Client: The target is a nucleotidyl transferase from Hyphomicrobiales, possibly just one domain of it, and the binder is a 68-residue minibinder.

Target sequence: MAPAFDRTRLLQALERLGADLSARGLFVEMAIYGGGALMLHFAWRRGTDDVDAVVREGFDEAALAPSVGRVAAELGLPPDWLNNAVGMFTPLDEDEGWFTAAGLYPSEGAPGLRTFLATPRYLLAMKLHALKSFDRGERDLRDARQLAAHLGIRDAAALHDLYVSVYDEAPSEEAGLRFRSVLQDAPR

Starting binder: MKKLTKKELKKFKDDLLFGNAEEYFEENGGDVIEIDGEKFKFSDLENKESVFKAVMKLRAILKKYKDD

Predicted complex (target, then binder):
């Protein structure tokens, strides 16, 4: 089964979303996480099934849903192709330095959407948090390994310090052992 | 009314997040648990949207807690 998005289709969906919001006279800022953020950062992440995004403070999240639905219908995407479930997994407080400006949509005309991406460092911390899960996916581990390599992180103490710097808590001993698997240099 | 430590609340949040909360309700109050004036219902576990709302309520409560 092919993923819902490659990079071209992701950018198309964001373009249409921004255009729909603009036509409604709306403007929204959102932060993108997960596989969507990885695809926008890196060529090695080639597909994802949805866009993990949280509307930024000061912007109207409830107003987004009708436009998300219309884009889904227009492009043949799942109704929840863009969703905020990732908000359950972020630390309680986020730092503005953990995001980088990404895009303004539509690319021409009055904008309706501005996007920010979680940085590679922040995305790695979130993958480490996901590895606390009993049901961790092989994709999460592969993503974490690629991110650690990109960031030049080579030891468990650095992963531990990164996790603490983002989540403001020590990982459990069990989670700390799982972090070591991120340092194994064997992508497949 | 049960008063939980910050550590216990973080565990409850993780249990909601990772699908392990049913036993928690059975052990701590049955169908409804009240924390800091907010109610958490066993029926919240029935779908992803109510779980999401429950987790977000608990996150807001956790932001108010002082460290132990």
């Amino acid at each position: 089964m092919a993923p819902a998005f490659d990079r071209t289709r992701l950018l198309q969906a964001l373009e249409r979303l921004g255009a729909d919001l603009s036509a409604r006279g709306l403007f929204v800022e959102m932060a993108i996480y997960g596989g969507g953020a990885l695809m926008l950062h890196f060529a090695w992440r080639r597909g994802t099934d949805d866009v993990d995004a949280v509307v930024r403070e000061g912007f109207d999240e409830a107003a987004l849903a009708p436009s998300v639905g219309r884009v889904a219908a227009e492009l043949g995407l799942p109704p929840d192709w863009l969703n905020n479930a990732v908000g359950m997994f972020t630390p309680l407080d986020e730092d503005e330095g953990w995001f980088t400006a990404a895009g303004l949509y539509p690319s021409e005309g009055a904008p309706g959407l501005r996007t920010f991406l979680a940085t590679p460092r922040y995305l790695l911390a979130m993958k480490l948090h996901a590895l606390k899960s009993f049901d961790r996916g092989e994709r999460d581990l592969r993503d974490a390994r690629q991110l650690a390599a990109h960031l030049g992180i080579r030891d468990a103490a650095a992963l531990h310090d990164l996790y603490v710097s983002v989540y403001d808590e020590a990982p459990s001993e069990e989670a700390g052992l799982r972090f070591r698997s991120v340092l194994q240099d064997a992508p497949r | 009314m049960k008063k939980l430590t910050k550590k216990e609340l973080k565990k409850f949040k993780d249990d909601l997040l990772f699908g392990n909360a049913e036993e928690y309700f059975e052990e701590n109050g049955g169908d409804v648990i009240e924390i800091d004036g907010e109610k958490f219902k066993f029926s919240d576990l029935e779908n992803k949207e109510s779980v999401f709302k429950a987790v977000m309520k608990l996150r807001a409560i956790l932001k108010k807690y002082k460290d132990d």

What does the site look like?

Consultant: One part runs from target N84 to D93, where a helix carrying M88 and F89 leads into a loop containing L92. Another includes target H129, K132 and S133, along with the acidic D168 and E169. The binder faces the site with helices 1 and 4. All structures and effects here come from computational prediction of the interface, not from measurement.

Client: Does the first candidate, D36E with R59K, strengthen or weaken the complex?

Consultant: It is predicted to strengthen it. Binder position 36 lies in a loop and has no lasting target contact with either side chain. On helix 4, R59 hydrogen-bonds to the backbone of target G87, T90 and P91 and to the T90 side chain, and rests against L92. Lysine keeps all of this except the P91 bond, while binder M56 gains contact with target G87. This candidate alone can't separate the two mutations. Both go into the baseline, the best design so far.

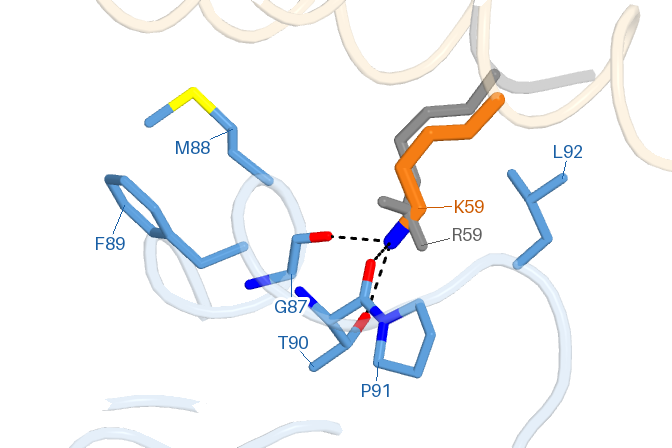
R59K beside target G87 through L92, with the old side chain gray, the new one orange and target residues blue. Throughout, dashed lines are the polar contacts of just the one model drawn; only those that persist from model to model count as bonds in the text.

Client: Does the D14P and K59G variant still hold onto the target as well as before?

Consultant: No, it is predicted to hold on far less well. In the baseline, D14 on helix 1 forms a salt bridge with target K132, and K59 bonds to target G87 and T90. The variant has no reliable placement, so its contacts are unknown. Neither new side chain could supply those bonds, and proline and glycine both tend to destabilize helices, so either could be responsible.

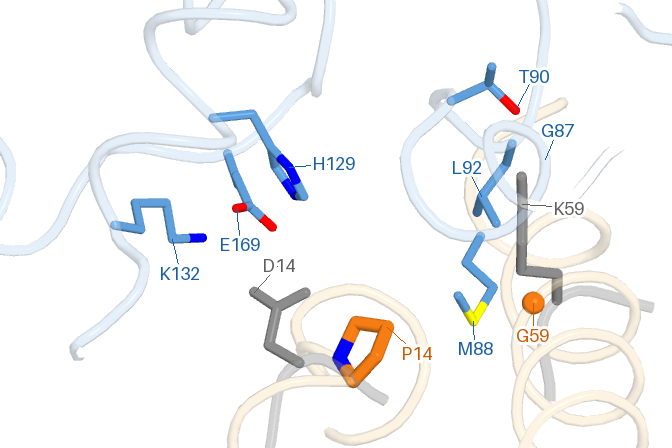
D14P and K59G laid onto the baseline's pose, with target G87, T90, L92, K132 and E169.

Client: I'm worried K6A might wreck binding. Should I be?

Consultant: To a degree, yes: binding is predicted to worsen. K6, on helix 1, only grazes target L92, and alanine makes no consistent contact. Elsewhere, binder K66 gains a salt bridge with target D93, while binder M56 loses its packing against target M88. A shift in how the binder sits may cost more than the new bridge returns.

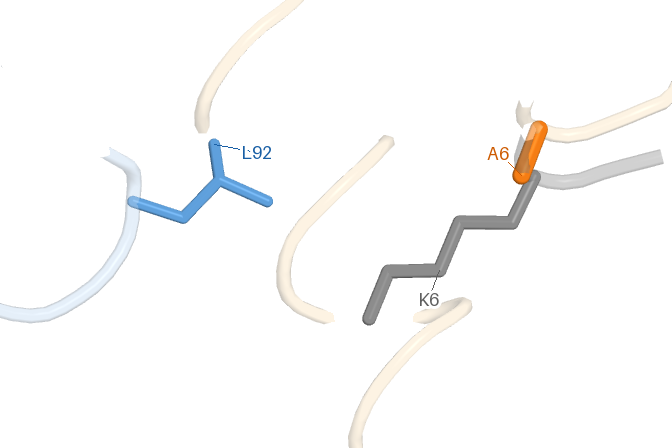
K6A shown with target L92.

Client: True or false: K63R would boost the binder's affinity.

Consultant: False; predicted affinity stays about level. K63, on helix 4, lies against target L92. Arginine keeps that contact and adds a hydrogen bond to the L92 backbone, with no evident benefit. Either long, positive side chain seems to serve, and the baseline keeps lysine.

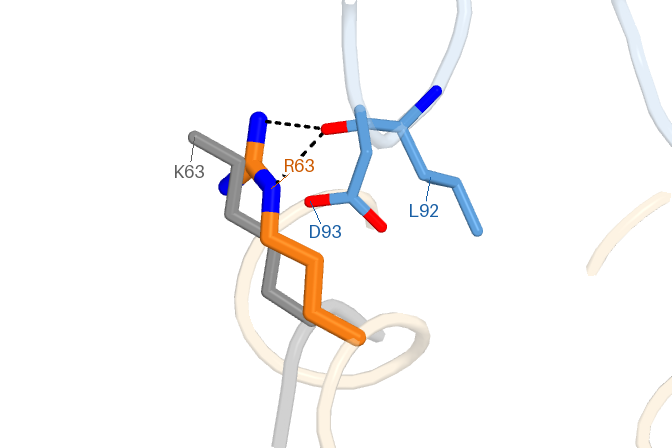
K63R beside target L92 and D93.

Client: What would you expect if M56H were applied to the binder?

Consultant: Expect much weaker binding. M56, on helix 4, fits against target G87 and M88, whereas histidine only brushes them. A flexible, nonpolar chain probably follows this surface better than a rigid, more polar ring.

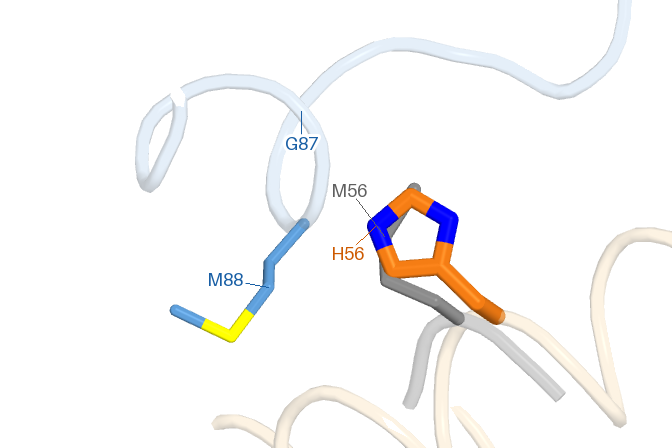
M56H beside target G87 and M88.

Client: What happens to affinity when V55K and K59R are introduced together?

Consultant: Predicted affinity falls sharply. Both sit on helix 4, where V55 touches target M88 and K59 bonds to target G87 and T90. No dependable bound arrangement emerges for the variant. The starting design accommodates R59, so I suspect the long, charged lysine beside nonpolar M88, though V55K isn't isolated here.

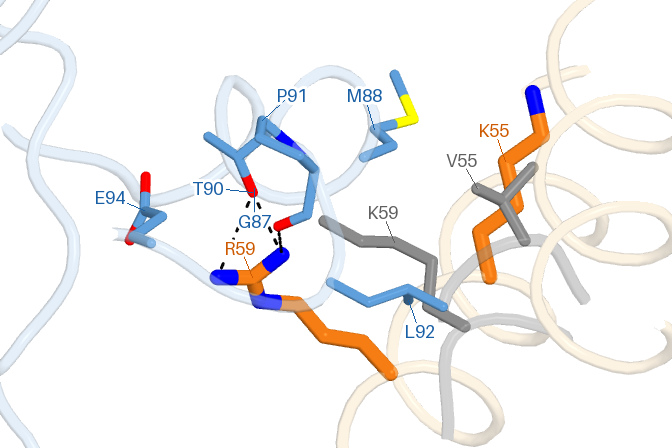
V55K and K59R with target G87, M88, T90, P91 and L92.

Client: Does F52N with K57I strengthen or weaken the complex?

Consultant: It weakens it greatly, according to the prediction. F52, on helix 4, spreads across target N84, A85 and M88, while the small, polar asparagine reaches only M88. Binder position 57, on the same helix, doesn't engage the target before or after. Losing the ring is the likelier cause, but an effect of K57I can't be excluded.

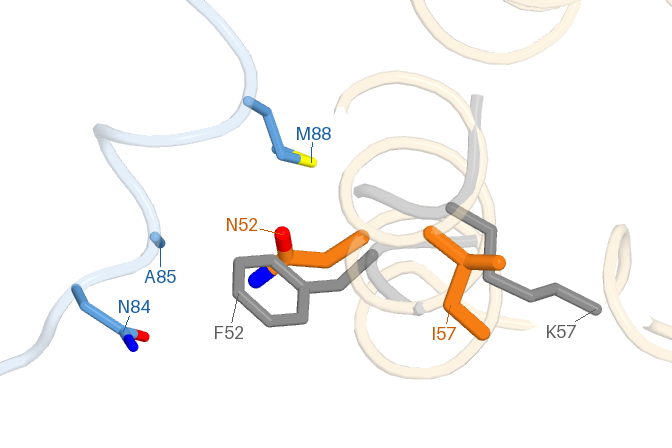
F52N and K57I with target N84, A85 and M88.

Client: With L17K and F18L, does the binder hold on as well as before?

Consultant: No, its modelled hold is far weaker. These helix 1 neighbours span both parts of the site: L17 meets target M88 and F89, and F18 meets target H129, K132 and S133. The variant can't be placed with confidence. A charge against nonpolar residues could hurt, as could losing the broad aromatic face, and their shares are unknown.

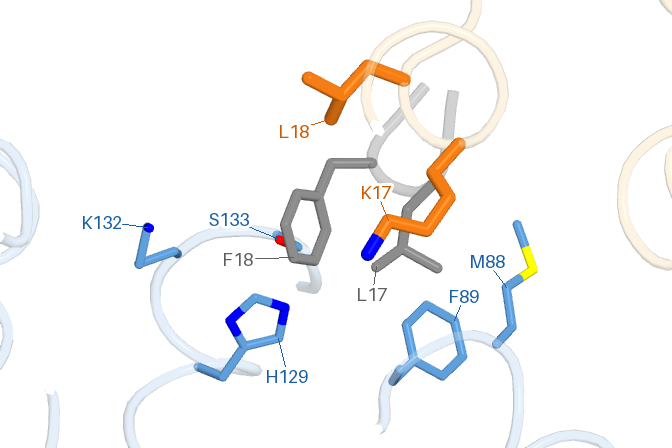
L17K and F18L with target M88, F89, H129, K132 and S133.

Client: True or false: F52L would raise affinity.

Consultant: False; computed affinity drops a long way. Leucine still contacts target A85 and M88 but no longer reaches N84. Being hydrophobic apparently isn't enough at this binder position, where phenylalanine's size and flat shape probably matter too.

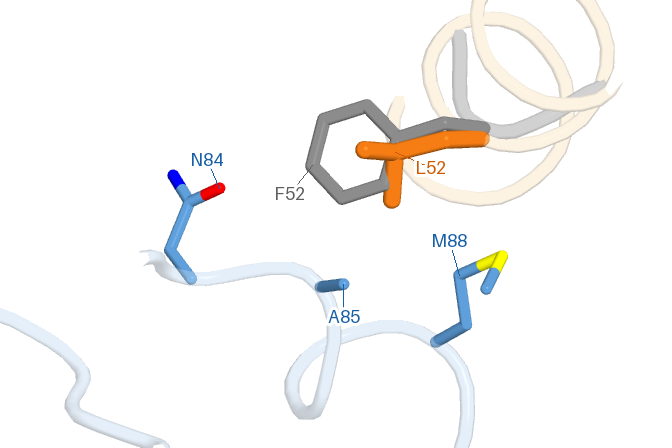
F52L beside target N84, A85 and M88.

Client: And what would you expect from F52R?

Consultant: Expect weaker binding, likely. Arginine keeps target M88 but gives up N84 and A85, and binder M56 also comes away from M88. That again suggests phenylalanine covers this patch best. The penalty is milder than with leucine, which the contacts don't explain.

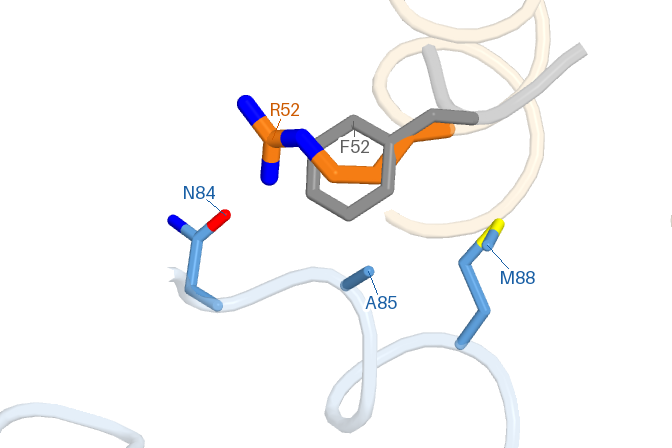
F52R beside target N84, A85 and M88.

Client: What happens to affinity with K63E?

Consultant: It falls steeply in the prediction. The binder's lysine rests on target L92, while glutamate hardly reaches it. Since arginine is tolerated, the position seems to need length, positive charge or both.

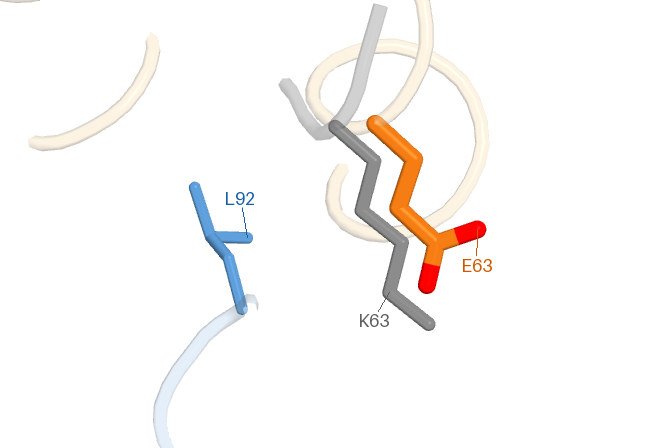
K63E beside target L92.

Client: Does K59R on its own strengthen or weaken the complex?

Consultant: It weakens the modelled complex. Arginine regains the bond to the target P91 backbone, but binder F18 loses contact with target K132. Perhaps the bulkier group shifts the fit at helix 1, so the extra hydrogen bond brings no net gain. Because binder E36 stays in place, this reversal shows that lysine itself is favored. The loss is also smaller than with V55K added, which implicates V55K in that earlier pair.

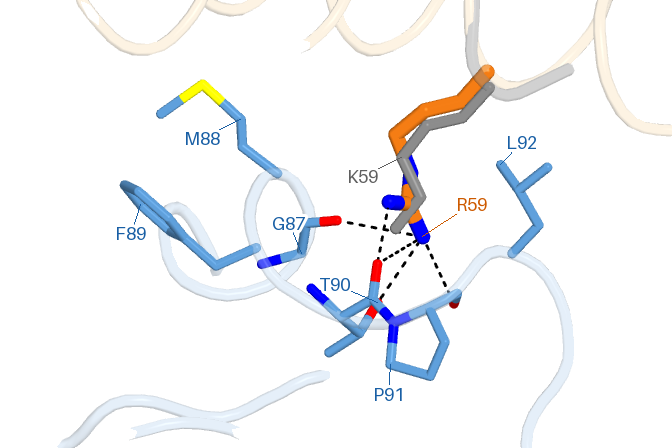
K59R beside target G87 through L92.

Client: I'm worried V51K might wreck binding. Should I be?

Consultant: No, it is predicted to enhance it. V51, on helix 4, has no stable target contact, and lysine just skims target M88. Meanwhile, binder F18 gains packing against target F89. The benefit may be indirect, since the lysine's own light touch explains little. V51K joins D36E and R59K in the baseline.

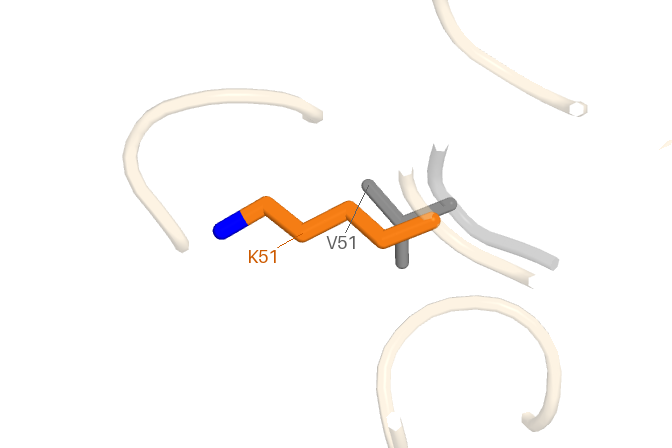
V51K, with no target residue close enough to be drawn.

Client: Does a variant with K10H and V55S hold on as well as that baseline?

Consultant: No, it is expected to hold on much less well. K10, on helix 1, forms a salt bridge with target D168, and V55 sits against target M88. The variant's position on the target is uncertain. Mostly neutral histidine would be a poor partner for aspartate, and serine offers little nonpolar surface, so either mutation could contribute.

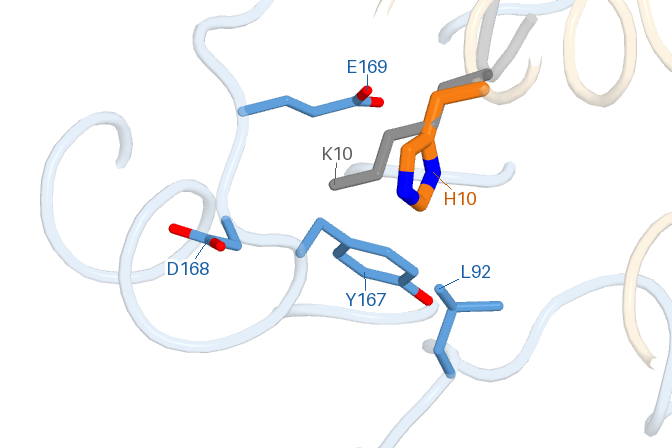
K10H with target L92, Y167, D168 and E169.

Client: True or false: D14W with K63S would boost affinity.

Consultant: False; predicted affinity goes down substantially. Binder D14 pairs with target K132, despite lying near the like-charged E169, and binder K63 leans on target L92. There is no trustworthy model of the new contacts. Tryptophan can't form the salt bridge and serine is probably too short for L92, but the two effects can't be separated.

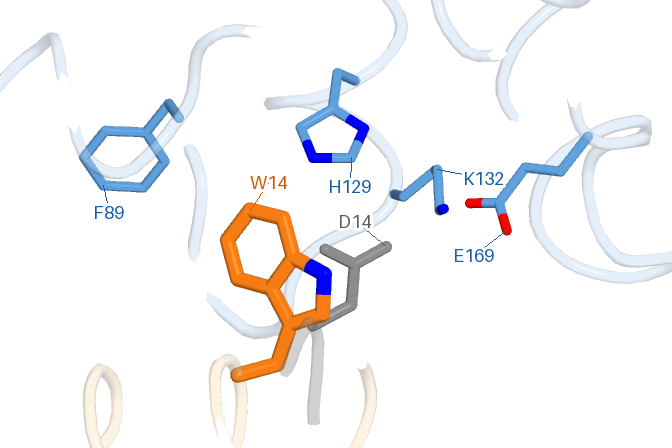
D14W with target F89, H129, K132 and E169.

Client: Which design comes out best overall?

Consultant: The one carrying D36E, V51K and R59K. It is predicted to bind far better than the start, and its interface is modelled with confidence.

Final binder: MKKLTKKELKKFKDDLLFGNAEEYFEENGGDVIEIEGEKFKFSDLENKESKFKAVMKLKAILKKYKDD

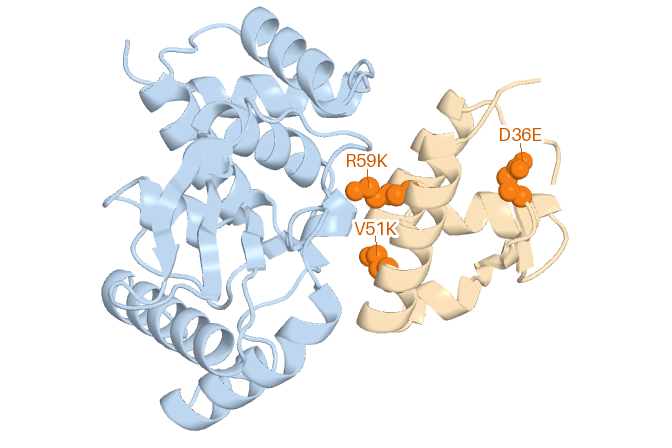
The whole final complex, with the target pale blue, the binder pale orange and side chains that differ from the start as orange spheres.

Client: So what does this target want from a binder?

Consultant: The predictions favor a nonpolar cluster around target M88, made of binder L17, F52, V55 and M56. Single mutations most directly support the aromatic ring at 52 and the flexible methionine at 56. Binder F18 extends the packing to target F89, H129, K132 and S133.

Along the target loop, they favor lysine over arginine at binder position 59 for hydrogen bonding, and lysine or arginine at 63, which joins binder L62 against target L92. Lysine also does better than valine at binder position 51. Salt bridges from binder K10 to target D168 and from binder D14 to target K132 look worth keeping, though their support, like that for binder L17, F18 and V55, comes from paired mutations.

In the binder, the predictions argue against polar or charged residues in the nonpolar cluster, a smaller side chain at 52, glutamate at 63, alanine at 6 and, more tentatively, proline or glycine in the contacting helices.